The starting design is a nanobody set against a nucleotidyltransferase domain-containing protein from Bacillota.

Target sequence: MVRSFAEAAAVIRTTVMDKYPQVSRAFIFGSFADGVQTADSDLDVLIETRVAMGLSFLSLIQDIERAAGLVVDVITTRQALELESKFGYEITKKARIVYERAED

Starting nanobody: QVQLVESGGGLVQAGGSLRLSCAASGFTLRNLFLHWYRQAPGKEREWVAAIYSGGSLIHYADSVKGRFTISRDNAKNTVYLQMNSLKPEDTAVYYCNVLRFIGEDGKIDYWGQGTQVTVSS

Predicted structure:
């Protein structure tokens, strides 16, 4: 079970790099990004996609949950921007990048 | 079936306090964006407060910042709105809203039936 930002970042990076080419960038937000995570915290992941993932979106969540050993929440940058516009959430401002795909 | 039931409204003097509750059934408070809205007679419904189910992302409308506190209790599957220093302008029906994202493109909104808050001067 991951307990730190560094451990979570490594899991996300390893999971996304070869298996999920649809993901251009990945970030951590929420308690893990703020350094206030507890044993009961979810791991909150923000992804930027260049193409639709379809069913691979569920597979991504499951793979990260399996590797991290805790509940994982994934939203897209489009969803985050919508939330920020409507409700003032500071998701993208506080998100910390953990993976960026090389230019293709 | 998902249901949201608000309670805790009532009549209170200006400067007073109320605590609203929103009990959820048919789902757990995970992966959910939780909101309080309010609607005064003849006005549009307005957003008041927001909390992500993980509890680390909390935001308020400027009109209530510093006076209202949103919180959640996952064991009771309940969201709260503590309202302090109430003003007549806070008089409205208060609604609980849950927003759930479905995959990368979908979303579902759930709404409660509302609870009346009346603040007398």

Numbering runs sequentially along each chain, without an antibody scheme. The binder's CDR1 and CDR2 loops meet the target's acidic Asp42, Asp44 and Asp73, while its His35, Tyr37 and Trp47 gather around target Phe87 and Tyr89. CDR3 lies across target Met53, Arg78, Gln79 and Leu83.

All structures and binding outcomes here come from computation, not from experiment. Each round makes swaps in the binder and is compared with the parent sequence, the best design so far.

## Round 1: Position 59

What does His59Thr do? The histidine rests on target Gly88 and hydrogen-bonds to its backbone.

Prediction: The swap is expected to enhance affinity, and it is kept. Threonine stays against Gly88 but bonds to the backbone of target Phe87. Its shorter side chain may suit this loop, though contacts also shift in CDR1.

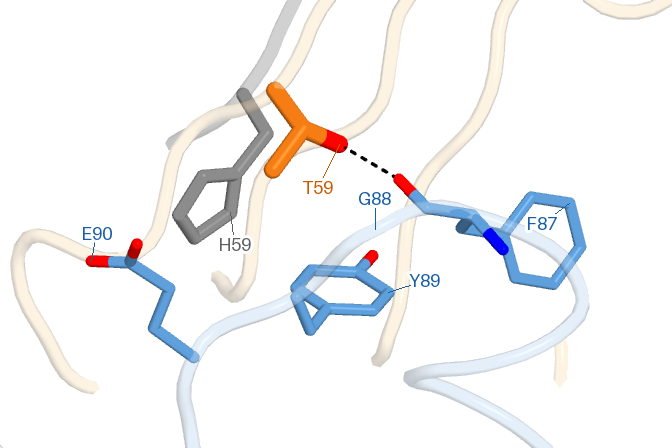
His59Thr beside target Phe87, Gly88 and Tyr89, with the old side chain gray, the new one orange and the target blue. Only one of the repeated predictions is pictured each time, with dashes for its possible hydrogen bonds; a bond that most other predictions lack is treated as absent in the text.

## Round 2: Two aromatics

How do Phe33Tyr and Tyr52Lys fare? Phe33 touches target Leu83, Tyr89 and Ile91, while Tyr52 contacts target Phe29 and bonds to Asp44.

Prediction: Affinity is expected to stay about level, so the parent stands. Lys52 forms salt bridges with target Asp44 and Asp73, but the binder's Asn31 loses its bonds to those same residues, perhaps cancelling the gain.

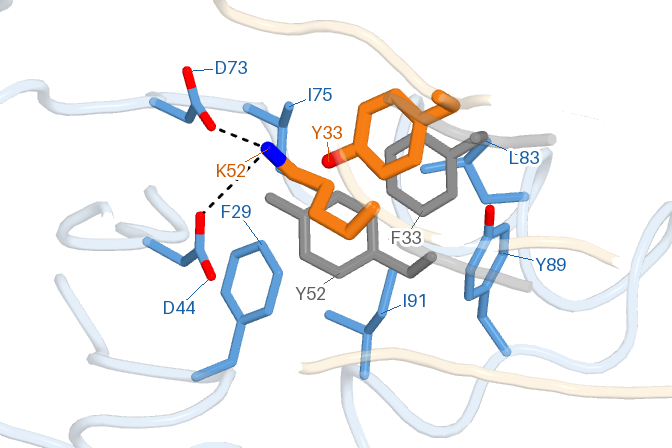
Phe33Tyr and Tyr52Lys with target Asp44, Asp73, Leu83 and Tyr89.

## Round 3: Positions 30 and 54

What about Arg30Lys with Gly54Leu? Arg30 pairs with target Asp42 and bonds to the Asp40 backbone; Gly54 only grazes the target.

Prediction: This pair is expected to reduce affinity and is dropped. Lysine keeps the backbone bond without the salt bridge, and leucine offers little to its polar surroundings. Either could be responsible.

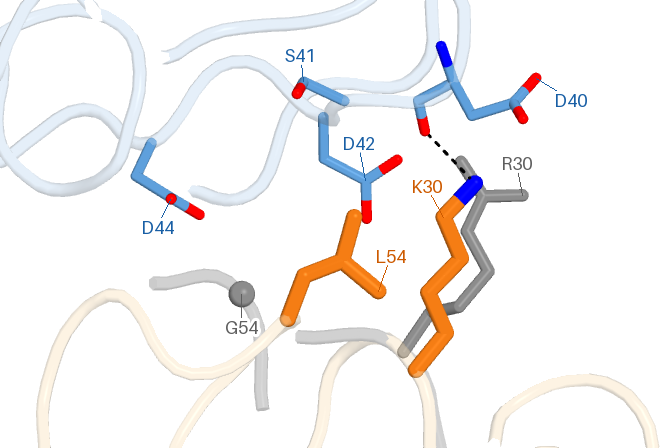
Arg30Lys and Gly54Leu near target Asp40, Ser41 and Asp42.

## Round 4: Two arginines

What follows from Asn31Arg and Gly54Arg? Asn31 hydrogen-bonds to target Asp44 and Asp73, and Gly54 makes scant contact.

Prediction: Reduced affinity is expected, and neither swap stays. Arg54 pairs with target Asp42, but the binder's Arg30 gives up that partner, and Arg31 lacks the asparagine's bonds. The added charge seems to displace existing interactions.

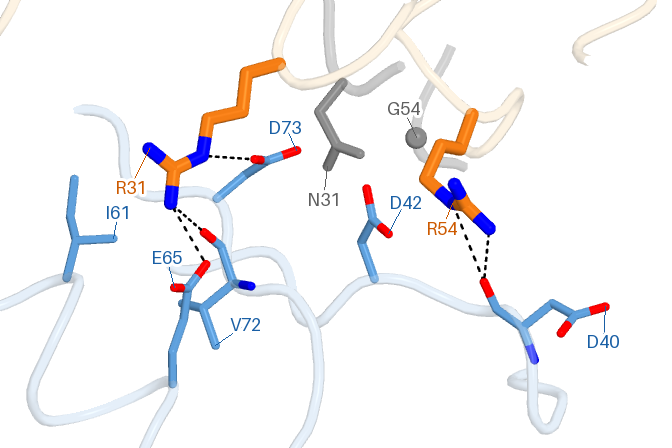
Asn31Arg and Gly54Arg near target Asp40, Asp42 and Asp73, with the old binder laid onto the new pose.

## Round 5: Positions 31 and 52

What if Tyr52Lys comes with Asn31Gly? Both old side chains bond to target Asp44, and Asn31 also reaches Asp73.

Prediction: The combination is expected to enhance affinity and becomes the parent sequence. Lys52 forms salt bridges with target Asp42, Asp44 and Asp73, while the Gly31 backbone bonds to Asp42. Given round 2, removing the asparagine may let lysine make fuller use of the acidic patch.

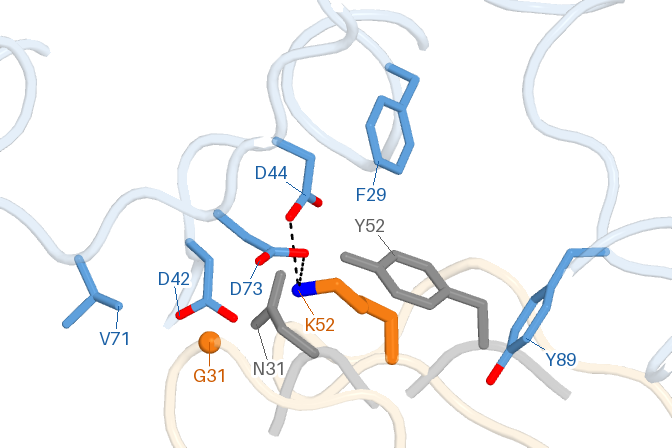
Tyr52Lys and Asn31Gly among target Asp42, Asp44 and Asp73.

## Round 6: CDR2 and CDR3

What do Lys52Leu, Leu57Gly, Leu99Ile and Phe101Ser do together? Lys52 holds the target's aspartates, Leu57 touches its Phe29 and Tyr89, Leu99 brushes its Leu83, and Phe101 covers its Ile75, Gln79 and Leu83.

Prediction: They are expected to reduce affinity sharply and are discarded. No reliable bound arrangement emerges, so new contacts cannot be read. Removing a buried charge pairing along with hydrophobic bulk is a plausible cause.

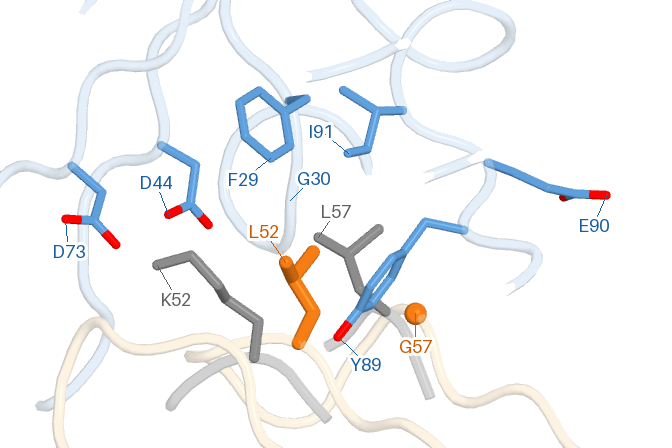
Lys52Leu and Leu57Gly with target Phe29, Asp44, Asp73 and Tyr89.

## Round 7: All three loops

How about Phe33Tyr, Ser53Asp, Gly54Glu and Arg100Lys? Phe33 lies against target Ile75, Leu83 and Tyr89. Ser53 and Gly54 bond to target Asp42, and Arg100 pairs with target Glu65 and Asp73.

Prediction: Little change in affinity is expected, and the parent remains. Tyr33 gains a hydrogen bond to target Asp73, but Asp53 sits near the like-charged Asp44, and Glu54 and Lys100 find no lasting partner. These effects may balance.

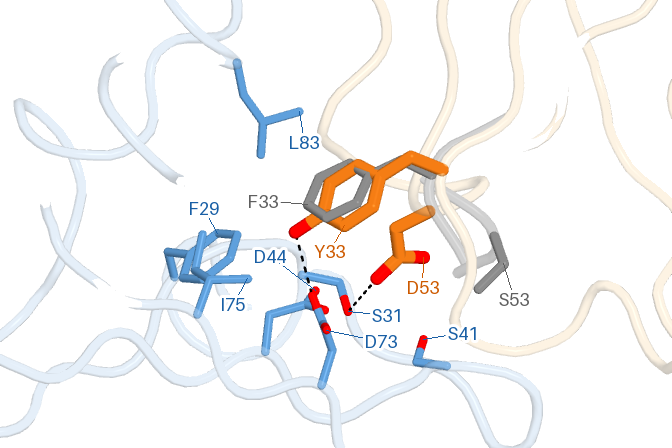
Phe33Tyr and Ser53Asp near target Ser31, Asp44 and Asp73.

## Round 8: Positions 54, 56, 104 and 105

Where do Gly54Tyr, Ser56Asn, Glu104Leu and Asp105Tyr lead? Gly54 bonds to target Asp42, and Ser56 touches target Gly30 and Ser31. Glu104 bonds to the backbone of target Met53 and Gly54, while Asp105 pairs with target Arg78.

Prediction: The set is expected to reduce affinity greatly and is rejected. Leu104 still touches Met53 but cannot make the glutamate's side-chain bonds, and Tyr105 forfeits the salt bridge. New bonds from Asn56 apparently fail to compensate.

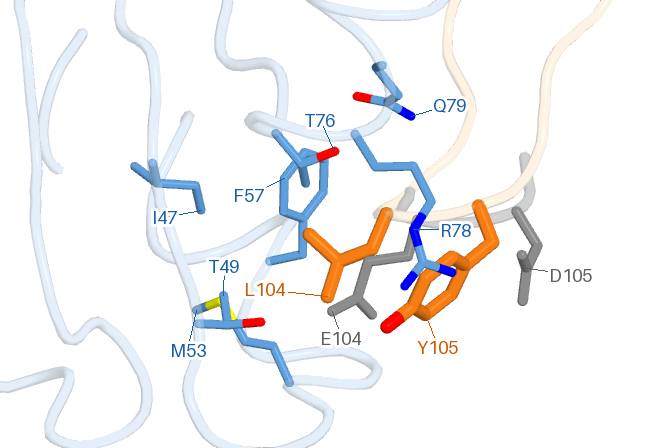
Glu104Leu and Asp105Tyr beside target Met53, Phe57, Arg78 and Gln79.

## Round 9: Positions 30, 56, 101 and 102

What comes of Arg30Trp, Ser56Arg, Phe101Leu and Ile102Tyr? Arg30 now pairs with target Asp40, and Ser56 meets target Gly30 and Ser31. Phe101 covers target Ile75, Gln79 and Leu83, while Ile102 skims target Phe57 and Leu58.

Prediction: Expect reduced affinity; the parent carries on. Trp30 has no charge for Asp40, Leu101 retains only Gln79, Arg56 shifts to target Val36, and Tyr102 finds no stable contact. Lost charge and lost packing probably both matter.

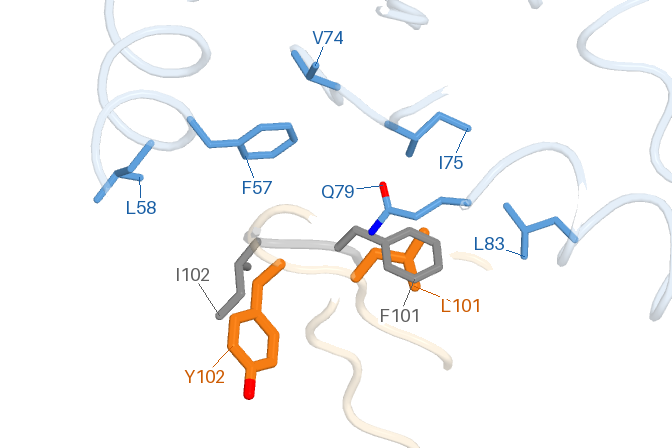
Phe101Leu and Ile102Tyr near target Phe57, Ile75, Gln79 and Leu83.

## Round 10: A tyrosine and three arginines

What happens with Phe33Tyr, Gly55Arg, Gly103Arg and Lys107Arg? Phe33 touches target Ile75, Leu83 and Tyr89, and the Gly103 backbone bonds to target Gln79. Gly55 and Lys107 have no regular partners.

Prediction: These swaps are expected to enhance affinity, and all are carried forward. Tyr33 preserves the ring's packing and bonds to target Asp73, while Arg55 reaches target Val36. Arg103 keeps the backbone bond, and Arg107 lies near positively charged target Lys86. Tyr33 also appeared in two neutral rounds, so it cannot claim the gain alone.

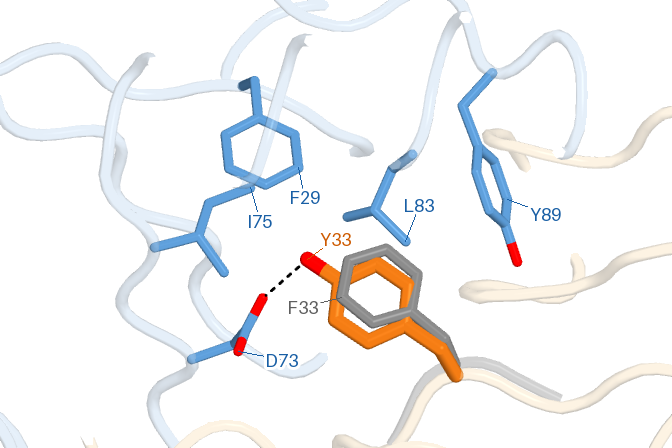
Phe33Tyr with target Asp73, Ile75, Leu83 and Tyr89.

## Round 11: Serines and lysines

How do Gly31Ser, Arg55Lys, Thr59Ser and Arg103Lys compare? Gly31 lies at the fringe of target Asp42, and Arg55 holds target Val36. Thr59 bonds to the target's Phe87 backbone, and Arg103 to its Gln79.

Prediction: Together they are expected to reduce affinity, so none is kept. Ser59 and Lys103 preserve their bonds and Ser31 gains one to Asp42, but Lys55 lets go of Val36. That loss may contribute.

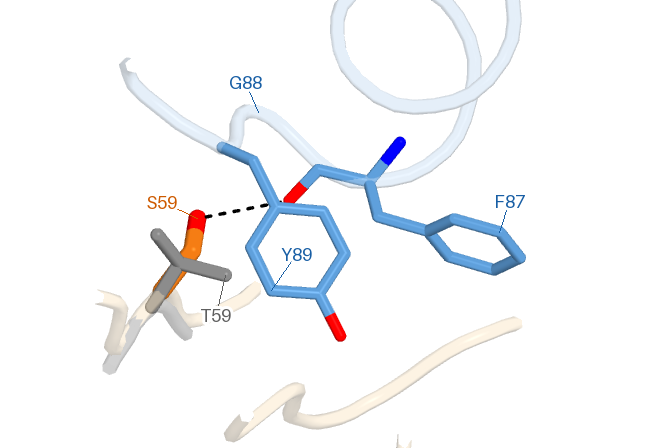
Thr59Ser beside target Phe87, Gly88 and Tyr89.

## Round 12: Positions 31, 51, 106 and 107

What if Gly31Ser joins Ile51Phe, Gly106Phe and Arg107Gln? Gly31 and Ile51 lightly touch target Asp42 and Tyr89, respectively. The Gly106 backbone bonds to target Gln79, and Arg107 neighbors target Lys86.

Prediction: A reduction in affinity is expected, leaving the parent in place. Ser31 again bonds to Asp42, but neither phenylalanine gains much contact and Gln107 has no steady partner. The binder's Arg30 also loses its salt bridge to target Asp40, a possible cost.

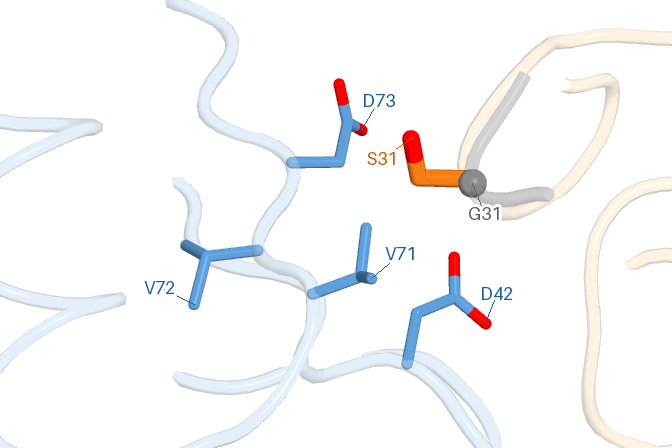
Gly31Ser near target Asp42, Val71 and Asp73.

## Round 13: Positions 102 and 103

What do Ile102Trp and Arg103Met change? Ile102 leans on target Leu58, and the Arg103 backbone bonds to target Gln79.

Prediction: The pair is expected to reduce affinity and is set aside. Met103 picks up target Gly54 and Leu58, yet Trp102 scarcely makes contact. Packing against target Phe87 and Tyr89 also thins, suggesting that the bulkier ring unsettles the fit.

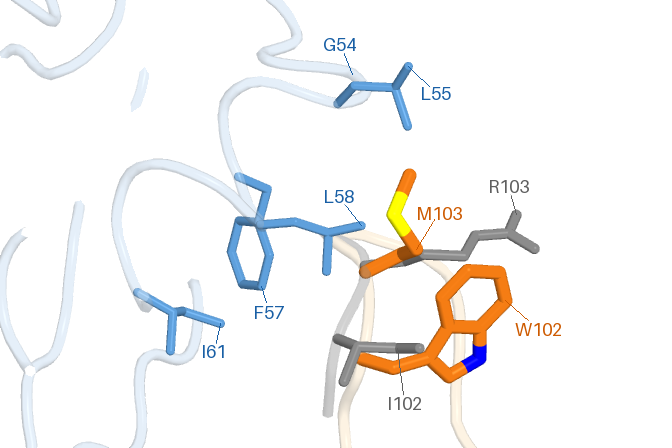
Arg103Met and Ile102Trp beside target Gly54, Phe57 and Leu58.

## Round 14: Positions 54 and 59

What is the effect of Gly54Glu with Thr59His? Gly54 has no consistent contact here, while Thr59 bonds to the target's Phe87 backbone and rests on its Gly88.

Prediction: Affinity is expected to hold roughly steady, and the parent is retained. Glu54 stays unengaged. His59 bonds to the Gly88 backbone and touches target Tyr89 and Glu90, so threonine's earlier advantage seems to depend on context.

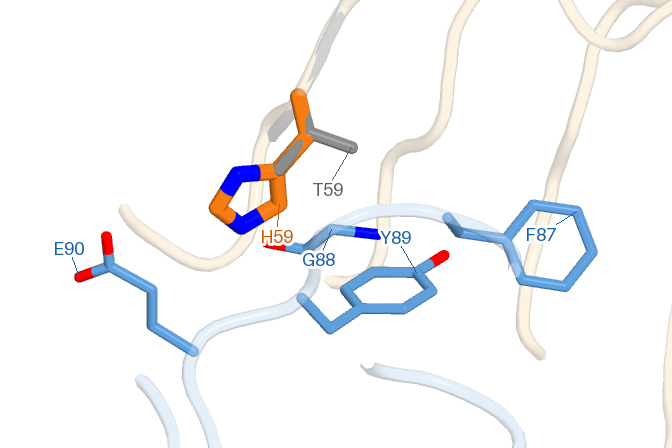
Thr59His along target Phe87, Gly88, Tyr89 and Glu90.

## Round 15: CDR1 and CDR3

How do Leu32Ala, Arg100Lys, Arg103Gly and Gly106Ser play out? Leu32 and Arg100 make no sustained contact in this parent, while Arg103 and Gly106 bond through their backbones to target Gln79.

Prediction: Enhanced affinity is expected, and this becomes the parent sequence. Gly103 keeps its bond, but the other new residues have little or no contact. Elsewhere, binder Asn74 meets target Asp40, and Glu104 bonds to the target's Gly54 backbone. The loops may settle better, though the contacts give no clear explanation.

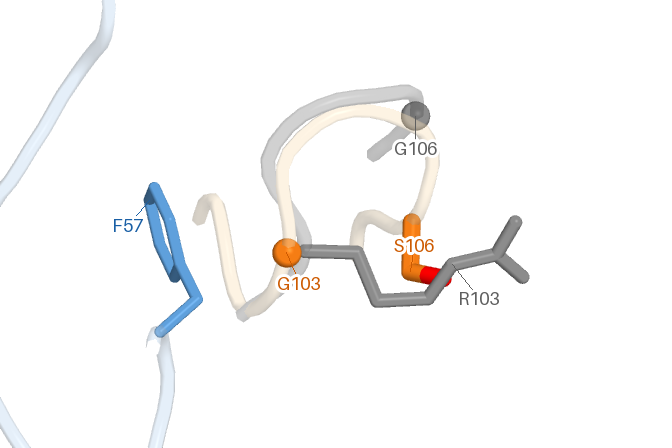
Arg103Gly and Gly106Ser with target Phe57.

## Round 16: Positions 56, 101, 104 and 107

What results from Ser56Phe, Phe101Leu, Glu104Lys and Arg107Ser? Ser56 bonds to the target's Ser31 backbone, and Phe101 covers its Ile75, Gln79 and Leu83. Glu104 grips the backbone of target Met53 and Gly54, and Arg107 now pairs with target Glu82.

Prediction: The swaps are expected to reduce affinity steeply and are abandoned. Lys104 loses that grip and brings positive charge near target Arg78. Leu101 misses Leu83, and Ser107 loses the salt bridge. These losses likely outweigh Phe56's new contacts with target Asp34, Glu90 and Lys94.

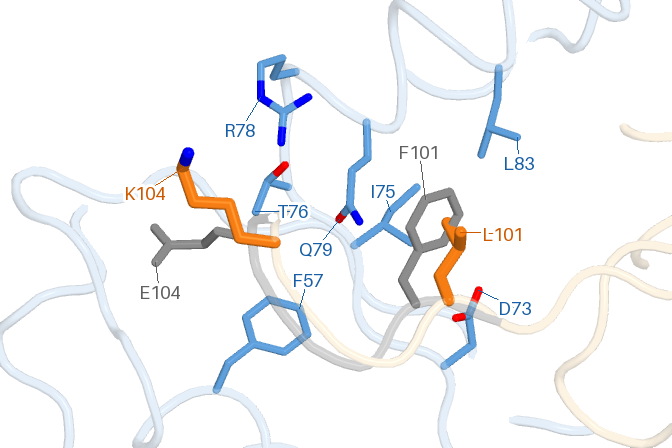
Glu104Lys and Phe101Leu near target Ile75, Arg78, Gln79 and Leu83.

## What this target wants

The best design comes from round 15, with a confidently modelled interface and a predicted affinity far above the start. It carries Asn31Gly, Leu32Ala, Phe33Tyr, Tyr52Lys, Gly55Arg, His59Thr, Arg100Lys, Gly106Ser and Lys107Arg.

Final nanobody: QVQLVESGGGLVQAGGSLRLSCAASGFTLRGAYLHWYRQAPGKEREWVAAIKSGRSLITYADSVKGRFTISRDNAKNTVYLQMNSLKPEDTAVYYCNVLKFIGEDSRIDYWGQGTQVTVSS

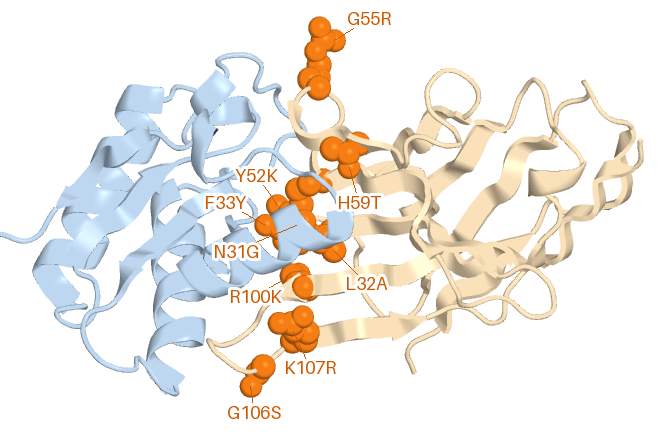
The whole final complex, with the target pale blue, the binder pale orange and side chains that differ from the start as orange spheres.

The predictions favor well-placed positive charge at the target's acidic patch: binder Lys52 among Asp42, Asp44 and Asp73, with a small Gly31 nearby and Arg30 reaching Asp40. They favor rings and hydrophobic side chains over target Ile75, Leu83, Phe87 and Tyr89, supplied by binder Tyr33, His35, Tyr37, Trp47, Leu57 and Phe101. At the edges, binder Arg55 reaches target Val36, and threonine or histidine at 59 bonds to the target's backbone.

In CDR3, the favored arrangement has Glu104 against the backbone of target Met53 and Gly54, Asp105 facing target Arg78, and Arg107 near target Glu82.

Most swaps came in groups, so individual blame is uncertain. Still, the predictions argue against replacing binder Glu104 or Arg30, shrinking Phe101, putting large rings at 102, or placing leucine, arginine or tyrosine at 54.